Client: The target is the translation elongation factor EFTu/EF1A C-terminal domain-containing protein from Micrococcales: MAFGPRDARIRFLTAHEGGRETTPVSGVRSQIELGDFQTSCIVESADGRAELPLGQNVEVQITVLFEEWAGAAFMEAQNVRLYEGAKLVATGTFLDVQSRRADGPSATR

My starting minibinder is: MTIYKFSELTPRQQRLIRRYFRENYPGVPPPSDDTLIAVISDDAEPLHVAFYVKGKLVLTEIPN

Structure prediction before any mutation:
């Protein structure tokens, strides 16, 4: 695995919202938007569930596959937008943003 | 990472990338001979590539 995981709370869009037709399983492969590019990631349930229900907030762990090319942008991301091809399939936020940013310079030593 | 024209890729790589476009970007024209494809990792399995589609850079693996 290239880089991660980061904890996030996301919601998979329903089919009516233009998202997936079927409920994804934990470990689903997706593409995360990082500014002006998107890249491969793995989305796993944070609490051991086998599936990631559509239409409701779920806690997940997200890992990007290409640390060299995506790791810095991934570390700085605050929002989650997941795609499968051109289709937006999930939105949410990373849960560790406040911890990384609120710690300030002295906490990063 | 090495940037190739699509026509410079192996027939197998071309088939995998065409399938990827067909499956993930329906309605988008498939790569032409001059489309630029970055191969991130030589001989990697699965194939690791980057390319532009619909104005966005996509960095992805493409399984067999």
């Amino acid at each position: 695995m290239a880089f991660g995981p980061r904890d996030a709370r996301i919601r998979f869009l329903t089919a009516h919202e233009g998202g997936r037709e079927t409920t994804p399983v934990s470990g689903v492969r997706s593409q995360i938007e990082l500014g002006d590019f998107q890249t491969s990631c793995i989305v796993e349930s944070a609490d051991g569930r086998a599936e990631l229900p559509l239409g409701q907030n779920v806690e997940v762990q997200i890992t990007v596959l290409f640390e060299e090319w995506a790791g810095a942008a991934f570390m700085e991301a605050q929002n989650v937008r997941l795609y499968e091809g051109a289709k937006l399939v999930a939105t949410g936020t990373f849960l560790d943003v406040q911890s990384r940013r609120a710690d300030g310079p002295s906490a990063t030593r | 990472m090495t940037i190739y024209k699509f026509s410079e890729l192996t027939p197998r790589q071309q088939r995998l990338i065409r399938r990827y476009f067909r499956e993930n970007y329906p309605g988008v024209p498939p790569p032409s001979d001059d489309t630029l494809i970055a191969v991130i990792s030589d001989d990697a399995e699965p194939l690791h590539v980057a390319f532009y589609v619909k104005g966005k850079l996509v960095l992805t693996e493409i399984p067999n």

Consultant: All structures and effects here come from computation, not experiment.

Client: Binder Thr60 hydrogen-bonds to target Gln31 and Ser40, while binder Glu61 forms a salt bridge with target Arg29. Would I regret ordering Thr60→Ser with Glu61→Met?

Consultant: Probably; predicted binding gets far worse. No reliable complex emerges. Methionine cannot keep the salt bridge, though either mutation could be responsible.

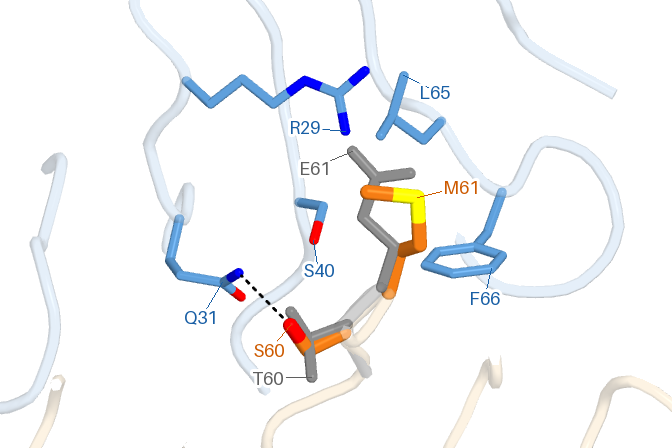
Thr60→Ser and Glu61→Met near target Arg29, Gln31 and Ser40, with old side chains gray, new ones orange and target residues blue. Dashes in these pictures mark polar contacts in a single prediction; the discussion ignores those that don't recur across predictions.

Client: Binder Val58 rests against target Gln38. Does Val58→Thr improve affinity alongside Thr60→His, which replaces that hydrogen-bonding threonine?

Consultant: No, computed affinity drops sharply, and the binder's placement becomes uncertain. Histidine may be too bulky, or position 58 may prefer a nonpolar group.

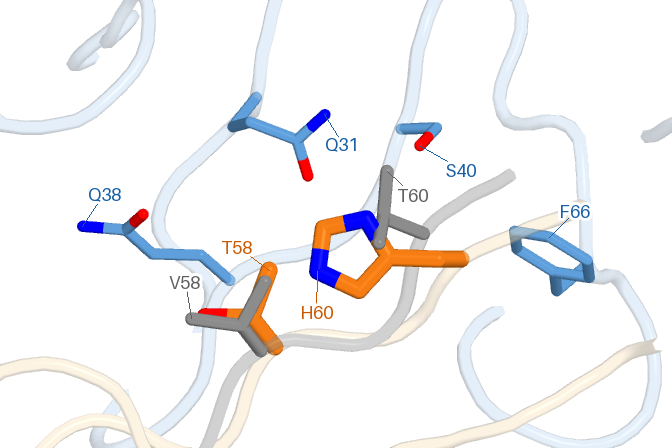
Val58→Thr and Thr60→His near target Gln31, Gln38 and Ser40.

Client: Binder Leu59 pairs its backbone with target Gln38 and Ser40 and touches Thr39 and Trp69. Does Leu59→Phe reduce the hold?

Consultant: Yes, the modelled hold is reduced. Phenylalanine also reaches target Phe37 and Phe66, but binder Leu57 loses contact with Phe37. The ring may crowd its neighbors.

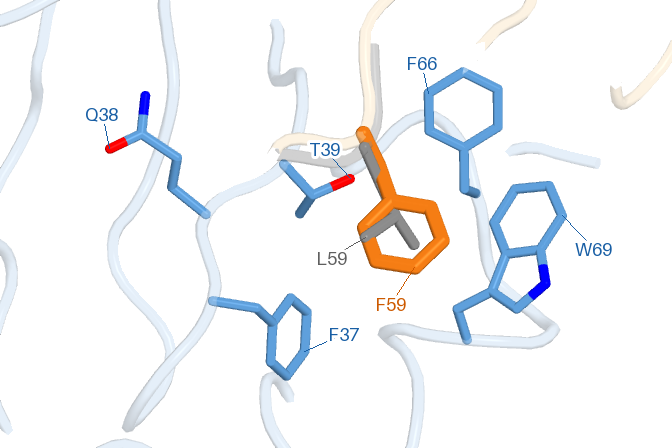
Leu59→Phe among target Phe37, Phe66 and Trp69.

Client: At that same leucine beside target Trp69, is Leu59→Thr the better binder?

Consultant: No, it is predicted far worse, with no dependable bound arrangement. A small polar residue probably suits this aromatic patch poorly.

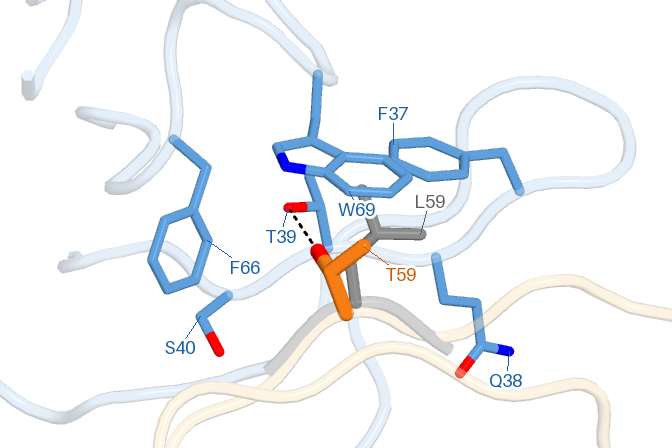
Leu59→Thr near target Thr39, Phe66 and Trp69.

Client: Would I regret Val58→Ala with Glu61→Leu, changing the residues that meet target Gln38 and Arg29?

Consultant: Probably; expected binding is much worse, and the binder finds no convincing position. Reduced packing, the missing negative charge or both could explain it.

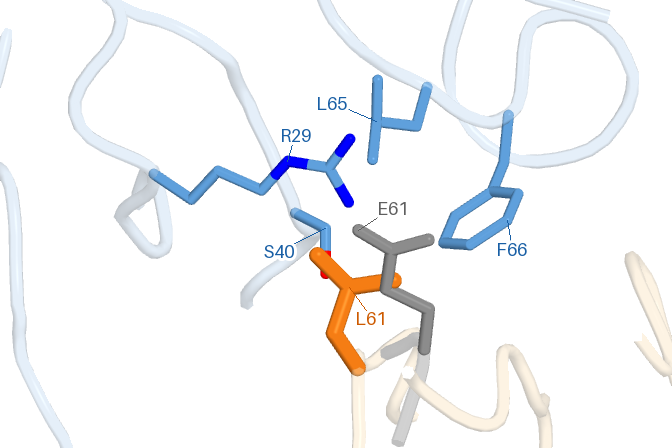
Glu61→Leu near target Arg29 and Leu65.

Client: Ile40, in a binder loop, touches target Trp69. Does Ile40→Leu improve affinity?

Consultant: Yes, predicted affinity improves, making this the baseline. Leucine keeps that contact, and binder Leu59 now reaches target Phe37. Moving the side chain's branch may let the hydrophobic cluster settle better.

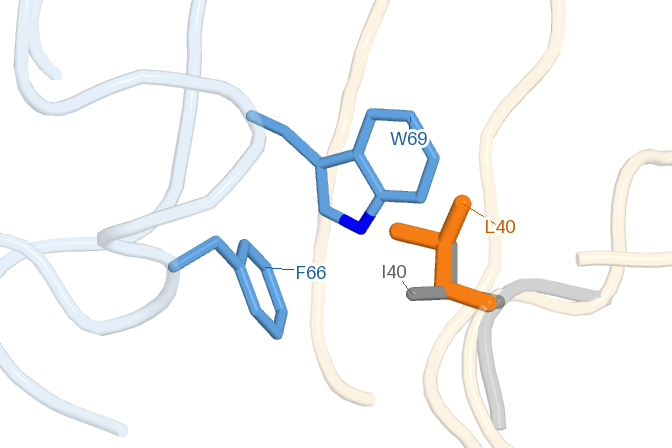
Ile40→Leu beside target Phe66 and Trp69.

Client: Binder Leu59 now lies among target Phe37, Thr39, Phe66 and Trp69. Does Leu59→Glu loosen the hold?

Consultant: Yes, the computed hold is greatly reduced. Glutamate hydrogen-bonds to target Thr39 and Ser40, but binder Tyr25 and Thr60 each lose a hydrogen bond, and binder Met1 leaves Trp69. The new bonds probably cannot repay burying a charge among aromatic rings.

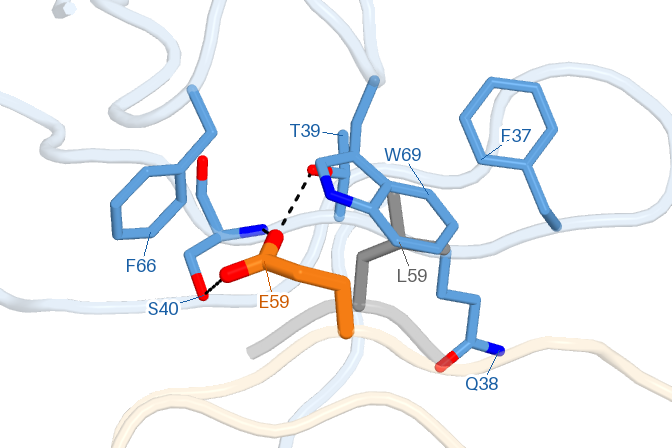
Leu59→Glu near target Thr39, Ser40, Phe66 and Trp69.

Client: Binder Arg12, in a helix, has no lasting target contact; binder Leu57 touches target Phe37 and pairs backbones with Gln38. Is Arg12→Glu with Leu57→Tyr the better binder?

Consultant: Yes, it is predicted better, and both mutations join the baseline. Tyr57 keeps those contacts and adds a backbone hydrogen bond to target Asp36. Longer strand pairing plausibly helps, although Glu12 could contribute.

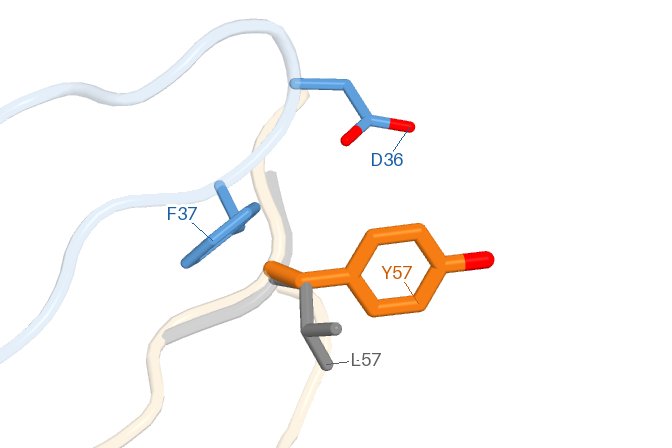
Leu57→Tyr beside target Asp36 and Phe37.

Client: Binder Leu40 and Leu59 both contact target Trp69. Would I regret Leu40→Val with Leu59→Ile?

Consultant: Probably; modelled binding gets far worse. Val40 still touches Trp69, but Ile59 loses target Trp69 and its packing against Thr39, while meeting Phe37 and Phe66. Branching next to the backbone may fit poorly at either position.

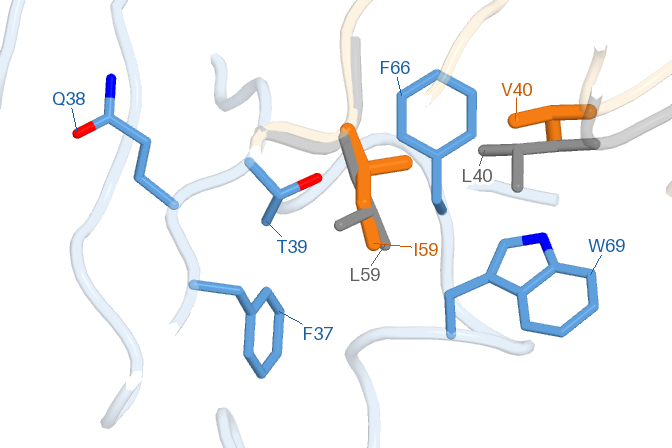
Leu40→Val and Leu59→Ile near target Phe37, Phe66 and Trp69.

Client: Tyr25, in a binder loop, hydrogen-bonds to target Gln38 and lies against Gly85 and Ala86. Does Tyr25→Arg improve affinity together with Leu40→Phe, beside target Trp69?

Consultant: No, predicted affinity falls steeply, leaving no trustworthy complex to inspect. Arginine may substitute poorly for the ring, or phenylalanine may overfill its space.

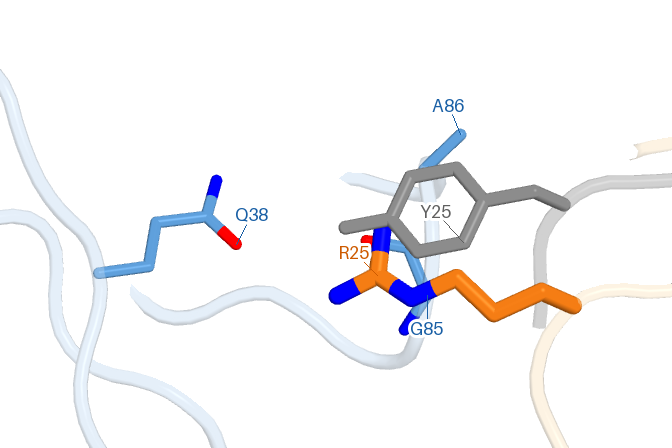
Tyr25→Arg near target Gln38, Gly85 and Ala86.

Client: Binder Met1 touches target Trp69, and binder Thr60 bonds to target Gln31 and Ser40. Does Met1→Leu with Thr60→Asn weaken the hold?

Consultant: Yes, the expected hold is weaker. Both replacements keep those partners, so the contacts don't explain the decline.

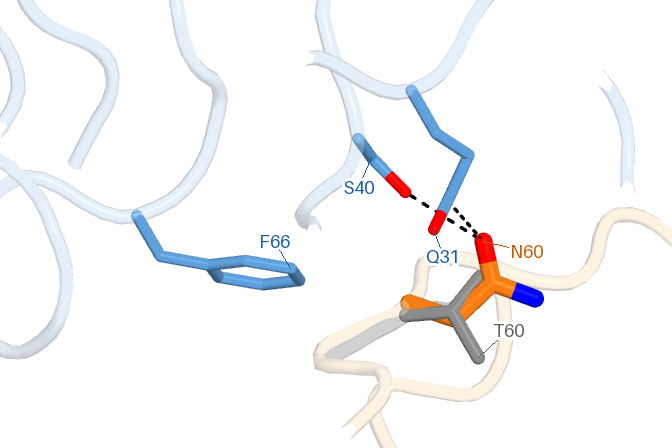
Thr60→Asn near target Gln31 and Ser40.

Client: Binder Tyr57 leans on target Phe37 and pairs with the Asp36 and Gln38 backbone. Is Tyr57→Phe the better binder?

Consultant: No, it is predicted worse. Those contacts persist, but binder Lys56 loses its hydrogen bond to target Gln38. The tyrosine hydroxyl has no evident target partner, so it may help indirectly.

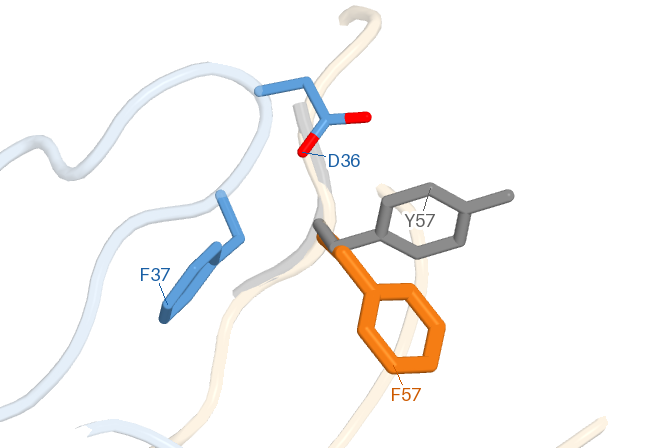
Tyr57→Phe beside target Asp36 and Phe37.

Client: Binder Tyr20, in the helix, only grazes target Gln31, while binder Tyr25 bonds to target Gln38. Would I regret Tyr20→Phe with Tyr25→Phe?

Consultant: Probably; computed binding is much worse. Phe20 remains marginal, and Phe25 still covers target Gly85 and Ala86 but loses the Gln38 bond. That loss is the likelier cause, though this design doesn't isolate it.

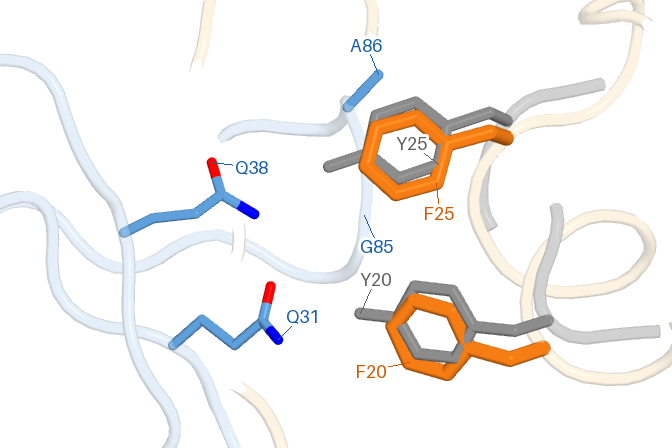
Tyr20→Phe and Tyr25→Phe near target Gln31, Gln38, Gly85 and Ala86.

Client: Does Tyr25→Arg with Leu59→Val improve affinity, replacing the tyrosine at target Gln38 and the leucine against target Phe37 and Trp69?

Consultant: No, modelled affinity drops greatly, and no credible docking remains. Valine may be too short for the aromatic patch, and arginine may disrupt the loop's contacts.

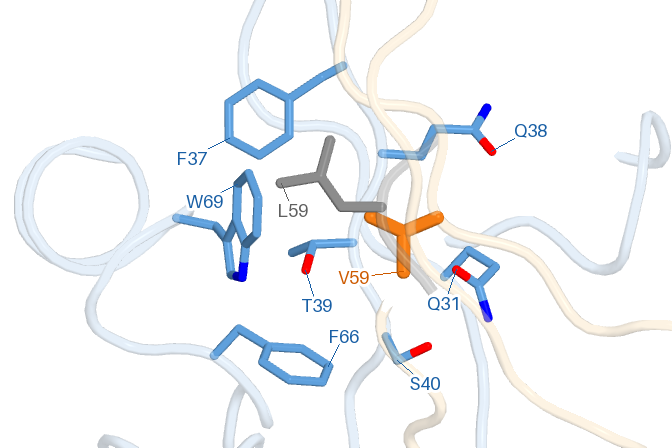
Leu59→Val near target Phe37, Thr39 and Trp69.

Client: Binder loop residues Thr10 and Ala44 make no persistent target contact. Does Thr10→Ser with Ala44→Pro reduce the hold?

Consultant: No, the predicted hold becomes firmer, and both enter the baseline. Neither engages the target, but binder Leu40 and Leu59 gain contact with target Phe66, while backbone hydrogen bonds are both gained and lost. Proline might stiffen its loop, but any effect appears indirect, and neither mutation can take sole credit.

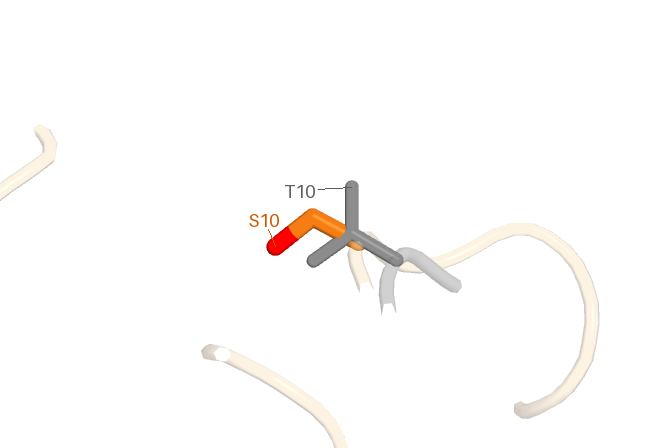
Thr10→Ser, with no target residue close enough to draw.

Client: Binder Tyr25 now bonds to target Gln38 and the Gly85 backbone; binder Glu61 meets target Arg29, Ser40 and Leu65. Is Tyr25→Phe with Glu61→Gly the better binder?

Consultant: No, it is predicted far worse. Phe25 keeps its packing without the hydrogen bonds, and Gly61 merely brushes target Ser40 and Phe66. Binder Leu40 and Leu59 also lose Phe66. Removing the hydroxyl, the salt bridge or both probably loosens the interface.

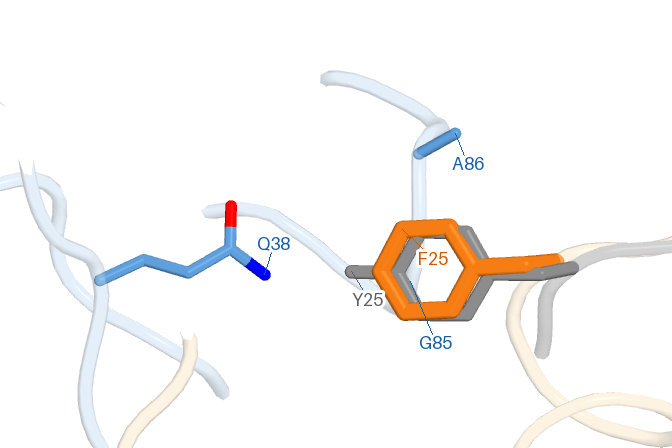
Tyr25→Phe near target Gln38, Gly85 and Ala86.

Client: Which design is best overall?

Consultant: The one carrying Thr10→Ser, Arg12→Glu, Ile40→Leu, Ala44→Pro and Leu57→Tyr. Its interface is confidently modelled, and it is predicted to bind far better than the start: MTIYKFSELSPEQQRLIRRYFRENYPGVPPPSDDTLIAVLSDDPEPLHVAFYVKGKYVLTEIPN

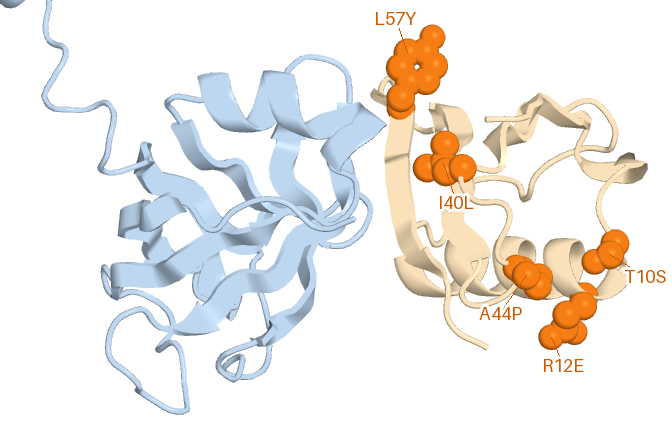
The final complex, with the target pale blue, the binder pale orange and mutated side chains as orange spheres.

Client: What does this target want from a binder?

Consultant: The predictions favor a binder strand, residues 56 to 61, whose backbone pairs with target Asp36, Gln38 and Ser40. Salt bridges flank it, from binder Lys56 to target Glu33 and from binder Glu61 to target Arg29.

Against the target's Phe37, Phe66 and Trp69, they favor leucine at binder positions 40 and 59, and tyrosine over phenylalanine at 57. Position 59 has the clearest evidence: aromatic, small polar and acidic replacements each fare worse alone.

They also favor keeping the binder's hydrogen-bonding Tyr25 and Thr60, nonpolar Val58 and acidic Glu61, though that evidence comes from paired mutations. The changes to avoid are those that remove these polar anchors, or put charge or extra bulk at position 59, even when new contacts appear.